Mutating a nanobody against a Paenibacillus CheW-like protein

The target is a CheW-like domain-containing protein from Paenibacillus.

Target sequence: MASADHYIELGIADESYGIKLGSIHEIIRMQEITFVPNHSKPYLKGVMNLRGSIVPIVSLRCRFGMNEITPNPATRIIVVNSDGLLVGLIVDNVQQVIALDDVQAPPERLGHLDGRFIAAIGQKNGKLIGILHMEYILEAG

Starting nanobody, numbered sequentially along the chain: EVQLVESGGGLVQAGESLRLSCAASGSTFGINIMGWYRQPPGKQREGVAAIFRSGFEVYAESVKGRFAISKANAKNTVYLQMNSLRPEDTAVYYCKVNKGLTEYWGQGTQVTVSS

Here is the predicted structure of the unmutated complex.
């Protein structure tokens, strides 16, 4: 059996999700974002400069239809590589590295969250973790 | 091409500490993640800790508070300080680095914790 994929467990509004570790470029503290209004995609908050690269920033709370919060010391930006493009995701916190077993198809809905934001459901020690569907989250209008 | 050389494994009693080191050499520019994994006897390899280029650290829940990952950028070396060791920490410990889409693994070093 091949090694299980490893994920970074992250928190948004008291729920936990996973992002595949291999798709993560960097995890950084919240930093100054240059606001760039986008009326059609309000979850695109603007851009930041990451060592000379301009990286668009997405609020996952906003993308998921949740109320935003004021950033705090736990707030992180997870910089993901999606098809060769770097995009920063604002999350409430980053928890741990985990291996997920028994990865399964996602439900159509996860509470009030559109299930299409979830690529799969994985398990660690009986805990269910929703693996985020980066392509849908970043590209669907 | 990146080569990884691990060291610091051994046999210890429960409650003791060990420090693992992993030196990266070769084409090391662009390494963005350095980490430690372990394979307990008869089990799948599992992630233990990783440190990102930014210095951000993540840990498996089972080792939080006991293990500490760090790096020396000038030496392209990642360390794992393992305190308060338990028999269930017994495993072959592997260093891994990510350079863009490519992963490089070390040969592994045995850590055995007797009760």
């Amino acid at each position: 059996m091949a090694s299980a994929d490893h994920y970074i467990e992250l928190g948004i509004a008291d729920e936990s999700y996973g992002i595949k570790l291999g798709s993560i470029h960097e995890i950084i503290r919240m930093q100054e974002i240059t606001f760039v209004p986008n009326h059609s995609k309000p979850y695109l908050k603007g851009v930041m400069n990451l060592r000379g690269s301009i990286v668009p920033i997405v609020s996952l709370r906003c993308r998921f239809g949740m109320n935003e919060i004021t950033p705090n010391p736990a707030t992180r930006i997870i910089v993901v590589n999606s098809d060769g493009l770097l995009v920063g995701l604002i999350v409430d916190n980053v928890q741990q590295v985990i291996a997920l077993d028994d990865v399964q198809a996602p439900p159509e809905r996860l509470g009030h969250l559109d299930g299409r934001f979830i690529a799969a459901i994985g398990q660690k020690n009986g805990k269910l973790i929703g693996i985020l569907h980066m392509e849908y989250i970043l590209e669907a209008g | 091409e990146v080569q990884l050389v691990e060291s610091g494994g051994g046999l210890v009693q429960a409650g003791e500490s060990l420090r693992l080191s992993c030196a990266a050499s070769g084409s090391t520019f662009g390494i963005n993640i350095m980490g430690w994994y372990r394979q307990p006897p008869g089990k799948q390899r599992e992630g233990v800790a990783a440190i990102f280029r930014s210095g951000f650290e993540v840990y498996a829940e089972s080792v939080k508070g006991r293990f500490a990952i760090s790096k020396a950028n000038a030496k392209n070396t990642v360390y794992l300080q393992m305190n308060s060791l338990r028999p269930e920490d017994t495993a072959v410990y592997y260093c891994k680095v990510n350079k863009g889409l490519t992963e490089y693994w070390g040969q592994g070093t045995q850590v055995t914790v007797s009760s």

None of these binders has been made or assayed, so every structure and every effect on binding is a prediction.

The first round combines R53→E and F56→L in the binder's CDR2, and the pair underperforms the starting design in silico by a wide margin. R53 originally rests against the target's R51, putting two positive charges close together, while F56 lies against the target's I27, R76 and V94. Glutamate reverses the charge, and leucine trades the ring for a smaller, branched side chain. The variant cannot be placed reliably on the target, so we have no new contacts to read and cannot tell which mutation is responsible.

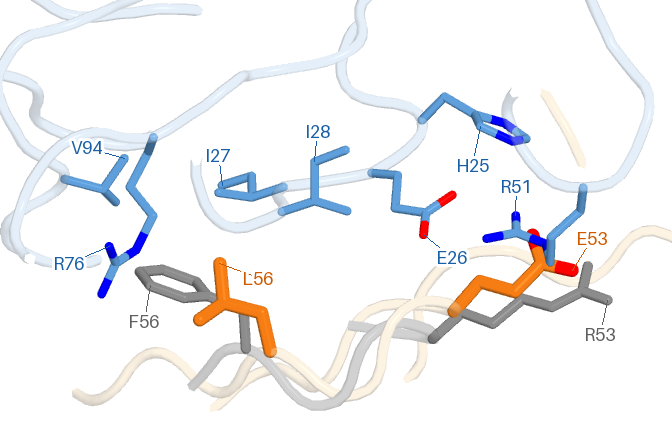
R53→E and F56→L near the target's I27, R51, R76 and V94, with old side chains in gray, new ones in orange and target residues in blue. These views use one predicted model apiece and draw its polar contacts as dashes; the discussion ignores those that don't recur across predictions.

The next round tries F56→N alone, which is computed to be strongly unfavorable. A short, neutral amide replaces the ring that covers the target's I27, R76 and V94, and the binding position becomes uncertain. Asparagine probably gives up that packing without offering enough in return.

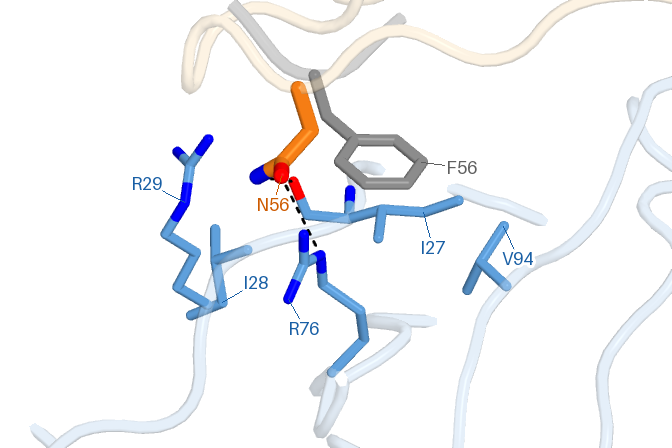
F56→N beside the target's I27, R76 and V94.

In CDR1, F29→S together with N32→S underperforms badly in silico. The binder's F29 has no lasting contact with the target, whereas N32 hydrogen-bonds to the backbone of the target's H25. Serine may be too short to keep that bond, or losing the phenylalanine may reshape the loop. With no dependable model of the complex, both explanations stay open.

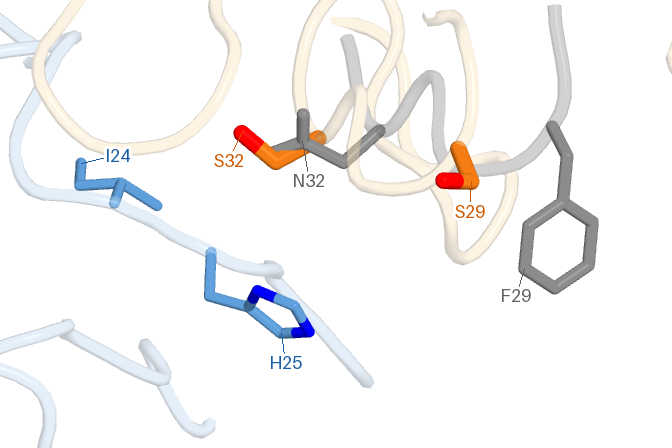
F29→S and N32→S with the target's I24 and H25.

Round four makes K96→R in CDR3, a change computed to be highly unfavorable. The lysine only grazes the target's L21, and arginine keeps its positive charge, yet the variant finds no convincing placement. The contacts do not explain so large a loss.

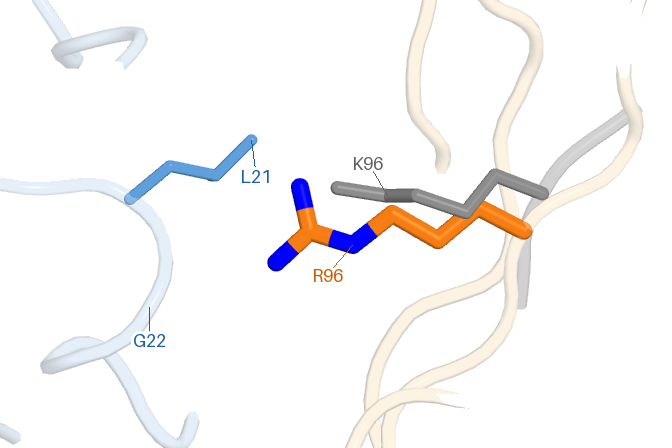
K96→R near the target's L21 and G22.

Pairing N32→S with F56→R gives a variant that greatly underperforms in silico, again without a settled position on the target. It alters both the hydrogen-bonding partner of the target's H25 and the ring against its I27, R76 and V94. An arginine at binder position 56 would bring a positive charge close to the target's R76, a plausible source of repulsion, although the serine could also contribute.

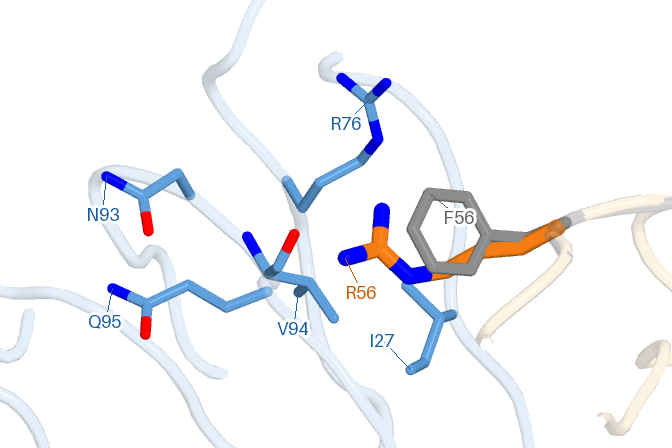
F56→R, with the variant laid onto the earlier design's pose, near the target's I27, R76 and V94.

For S54→I, the computed effect is very unfavorable. This CDR2 serine sits against the target's E26 and hydrogen-bonds to the backbone of the target's I27. Isoleucine has no hydroxyl and needs more room, and no reliable complex emerges with it. The likely lesson is that a position so close to the target's backbone suits a small polar side chain.

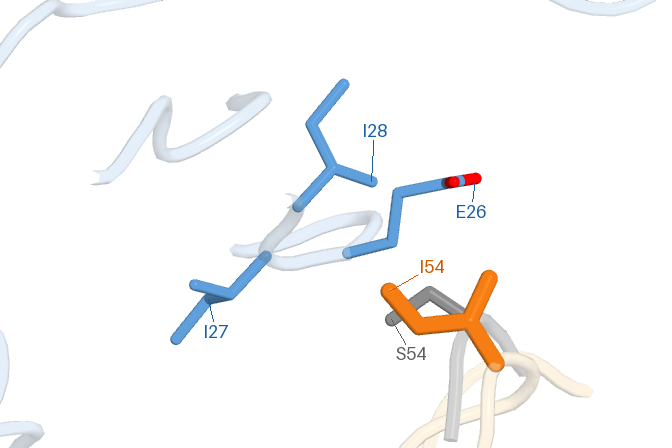
S54→I beside the target's E26, I27 and I28.

Round seven changes two CDR1 neighbors, N32→I and I33→L, and heavily underperforms in silico. Isoleucine's side chain cannot hydrogen-bond to the target's H25 as asparagine can, and leucine reshapes a residue that only brushes the target's L21 and I24. The model is too uncertain to separate these effects. Every variant lacking the binder's N32 has fared poorly, but each has carried a second mutation.

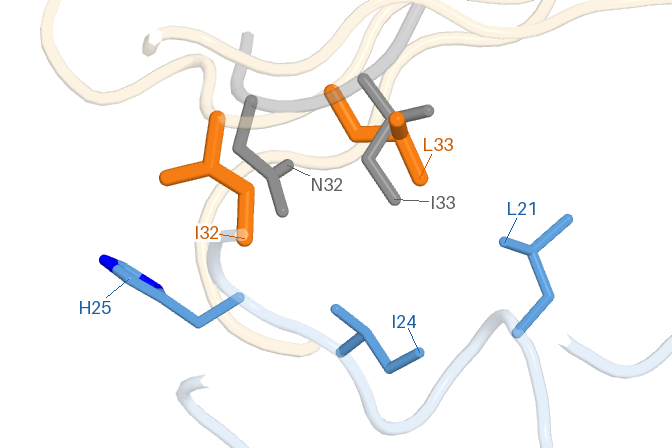
N32→I and I33→L with the target's L21, I24 and H25.

Next comes F52→Y in CDR2, computed to be sharply unfavorable. The phenylalanine nestles among the target's L21, I24, E26 and I27, a largely nonpolar patch. Tyrosine adds only a hydroxyl at the tip of the ring, but that is enough to leave the binder's placement in doubt. Perhaps the hydroxyl lacks room or a partner there, since burying a polar group is costly unless it can form a hydrogen bond.

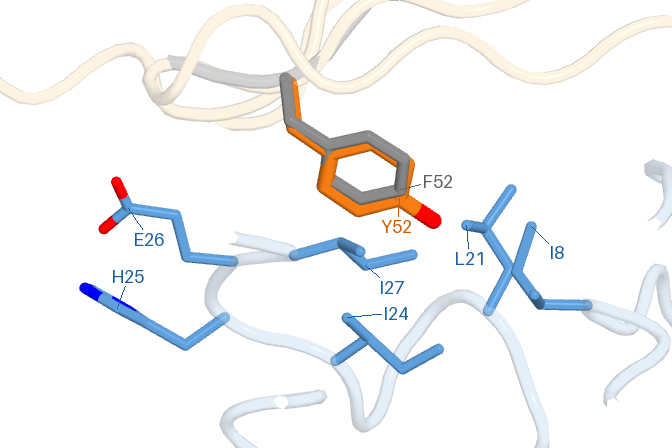
F52→Y, with the variant laid onto the earlier design's pose, among the target's L21, I24, E26 and I27.

Round nine combines R53→E with E57→T and outperforms the starting design in silico. The binder's E53 still lies against the target's R51, but a salt bridge now replaces the meeting of like charges. The binder's S54 also gains a hydrogen bond to the target's E26. Position 57 has no consistent target contact as either glutamate or threonine. The charge reversal is thus the natural explanation, though it is not tested alone, and this result casts suspicion on F56→L in the first round. Both mutations are carried forward in the best design so far.

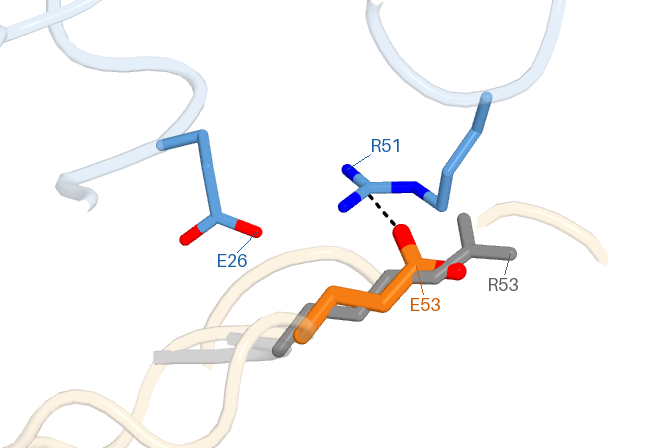
R53→E beside the target's E26 and R51.

On this background, F56→L with V58→T is computed to be deeply unfavorable. Besides removing the ring from the target's I27, R76 and V94, it changes a CDR2 valine that rests on the target's I8 and V97. Threonine has nearly the shape of valine but presents a hydroxyl to those nonpolar neighbors. Either change could account for the failure to settle on the target.

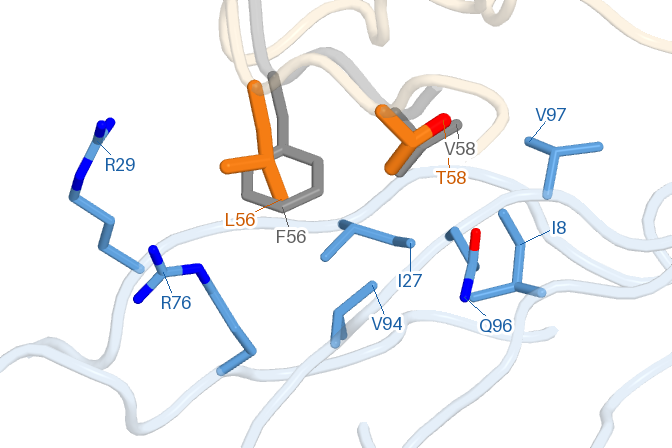
F56→L and V58→T with the target's I8, I27, R76, V94 and V97.

The single mutation F56→W underperforms the best design so far in silico, and by a long way. Tryptophan is aromatic like the phenylalanine it replaces, but it yields no trustworthy complex. Its larger ring system may not fit against the target's I27, R76 and V94. More nonpolar surface is not automatically an advantage.

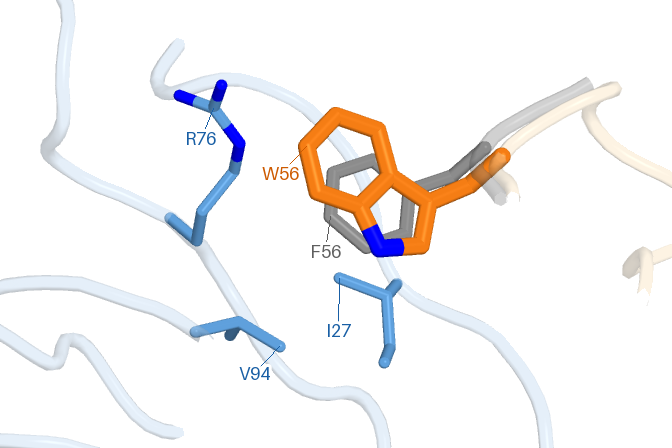
F56→W near the target's I27, R76 and V94.

Round twelve introduces F52→L and E53→K, and the computed result is severely unfavorable. Leucine offers less surface than the ring now lying against the target's I24, E26 and I27. Lysine gives up the salt bridge and returns a positive charge to the vicinity of the target's R51. Both are reasonable suspects, and the variant's position is too ill-defined to choose between them.

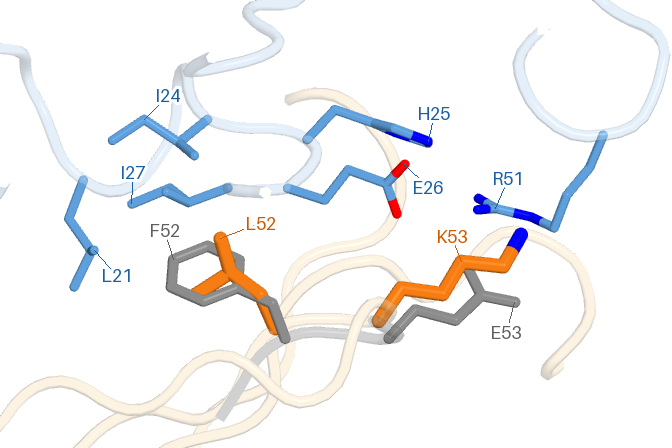
F52→L and E53→K with the target's I24, E26, I27 and R51.

With F52→W and F56→E, the binder outperforms the best design so far in silico by a large margin. W52 keeps the contacts with the target's I24, E26 and I27, extends to its I8, and hydrogen-bonds to the backbone of its I24. Unlike phenylalanine, tryptophan has a ring NH to donate, and its position may suit this patch better than that of tyrosine's hydroxyl. E56 loses the contact with the target's V94 but stays against I27 and forms salt bridges with the target's R29 and R76. The binder's I33 also now rests on the target's L21.

Position 56 evidently need not be aromatic. A negative charge can pair with the two arginines in a way that leucine, asparagine, arginine and tryptophan cannot. Both new residues make useful-looking contacts, and since they arrive together we cannot divide the credit. Both are kept.

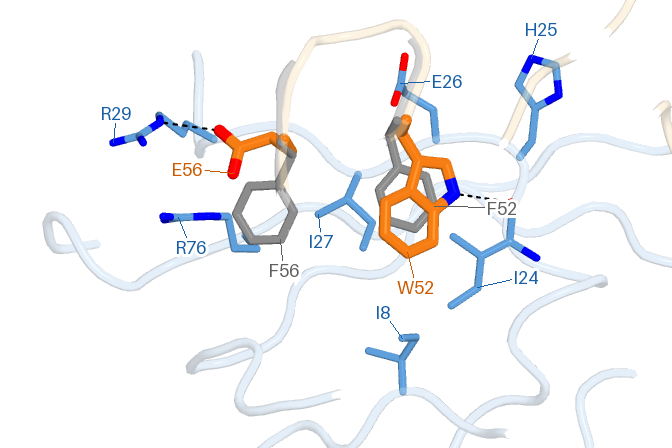
F52→W and F56→E with the target's I8, I24, E26, I27, R29 and R76.

The following round makes L101→K in CDR3, which is computed to be favorable. The leucine makes only glancing contact with the target's G22, and the lysine has no persistent target contact at all, so the interface does not explain the gain. Lysine may simply suit an exposed position better. It joins the best design so far.

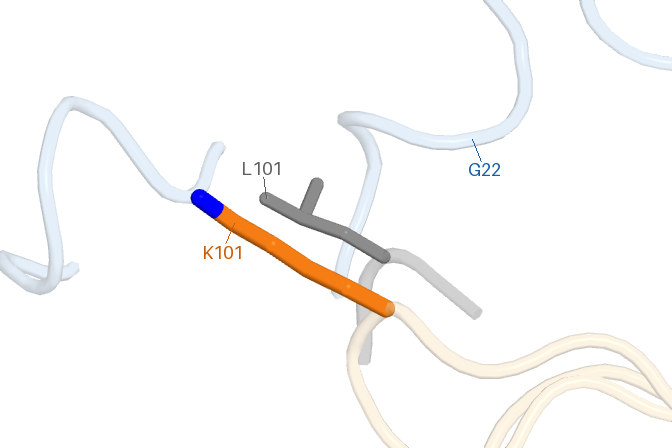
L101→K near the target's G22.

Changing W52→I and S54→F together produces a variant that drastically underperforms in silico and has no credible placement. Isoleucine can supply neither the broad ring nor its hydrogen bond to the target's I24. Phenylalanine puts a bulky nonpolar group where serine hydrogen-bonds to the target's E26 and I27. The outcome agrees with the earlier result for S54→I, though both mutations may contribute here.

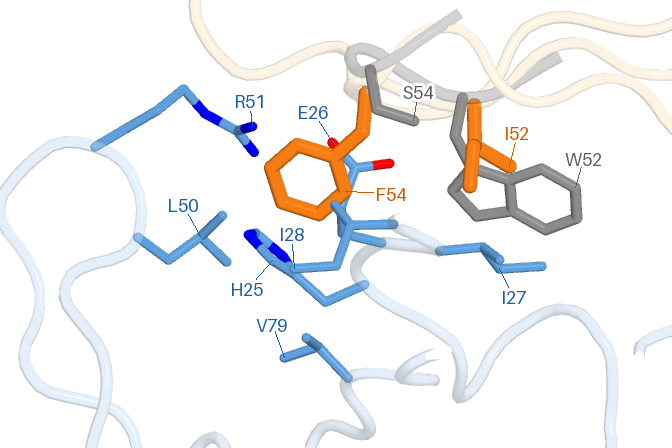
W52→I and S54→F, with the variant laid onto the earlier design's pose, near the target's H25, E26, I27 and I28.

Round sixteen pairs I33→V in CDR1 with E103→Y in CDR3 and is computed to be unfavorable. Valine is one carbon shorter than isoleucine and no longer holds the contact with the target's L21. Binder position 103 has no regular target contact before or after. The lost packing is the visible difference and a likely cause, but an indirect effect of the tyrosine cannot be excluded.

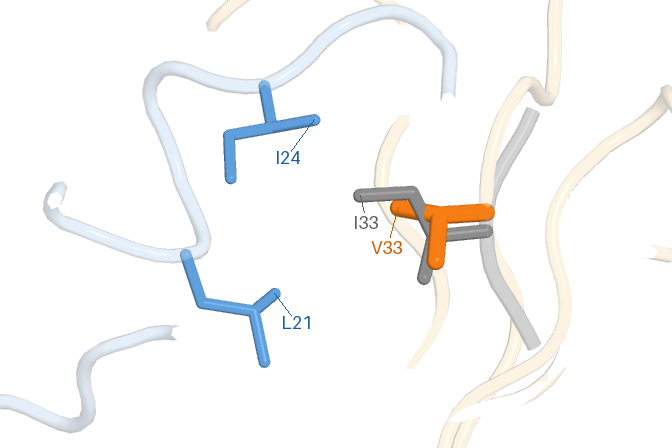
I33→V beside the target's L21 and I24.

The combination of V58→Y and Y59→I strongly underperforms in silico. The binder's V58 fits against the target's I8, Q96 and V97, while Y59 makes a backbone-to-backbone hydrogen bond with the target's V97. Such a bond does not require a particular side chain, but it does require the chains to lie close together. A tyrosine at 58 might push them apart, or isoleucine at 59 might disturb the local structure. The predicted complex is too uncertain to say.

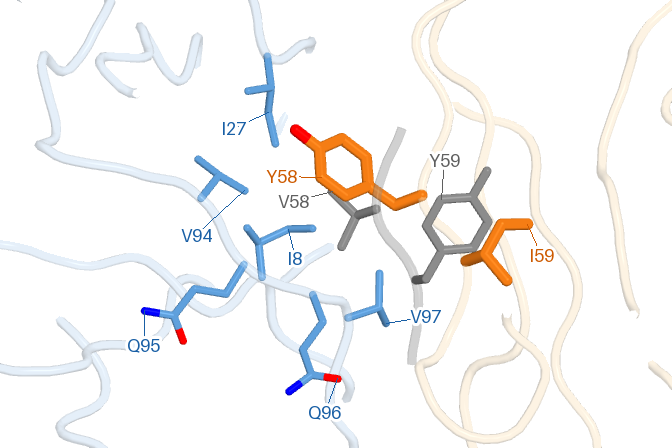
V58→Y and Y59→I with the target's I8, Q96 and V97.

The best design overall is the one from round fourteen, carrying F52→W, R53→E, F56→E, E57→T and L101→K. It far outperforms the starting nanobody in silico, and its interface is predicted with confidence.

Final sequence: EVQLVESGGGLVQAGESLRLSCAASGSTFGINIMGWYRQPPGKQREGVAAIWESGETVYAESVKGRFAISKANAKNTVYLQMNSLRPEDTAVYYCKVNKGKTEYWGQGTQVTVSS

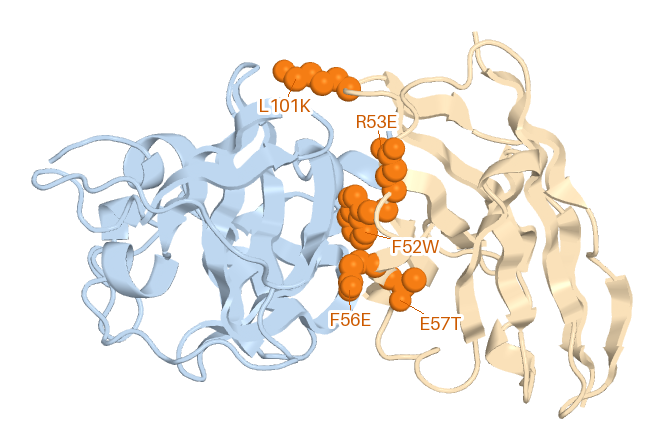
The final complex, with the target in pale blue, the binder in pale orange and side chains that differ from the start as orange spheres.

Against this target, the predictions favor an interface carried mainly by CDR2. They favor tryptophan at binder position 52, covering the target's I8, I24 and I27 and bonding to its backbone, and a small polar serine at 54 beside the target's E26. Glutamates at 53 and 56 complement the target's R51, R29 and R76, even though E53 also lies near the target's negatively charged E26. Compact nonpolar side chains complete the packing, with the binder's V58 against the target's I8 and V97 and the binder's I33 against the target's L21.

Around this core, the predictions favor preserving the hydrogen bonds from the binder's N32, G47, Y59 and K64 to the target's H25, H6, V97 and Q95 respectively, along with the binder's Y37 against the target's H6. They also prefer lysine at binder positions 96 and 101, for reasons the contacts leave unclear. They argue against tyrosine at 52, bulky nonpolar groups at 54, and asparagine or tryptophan at 56. On the weaker evidence of paired mutations, they also discourage positive charge at 53 or 56, aliphatic residues at 52, and polar or larger side chains at 58.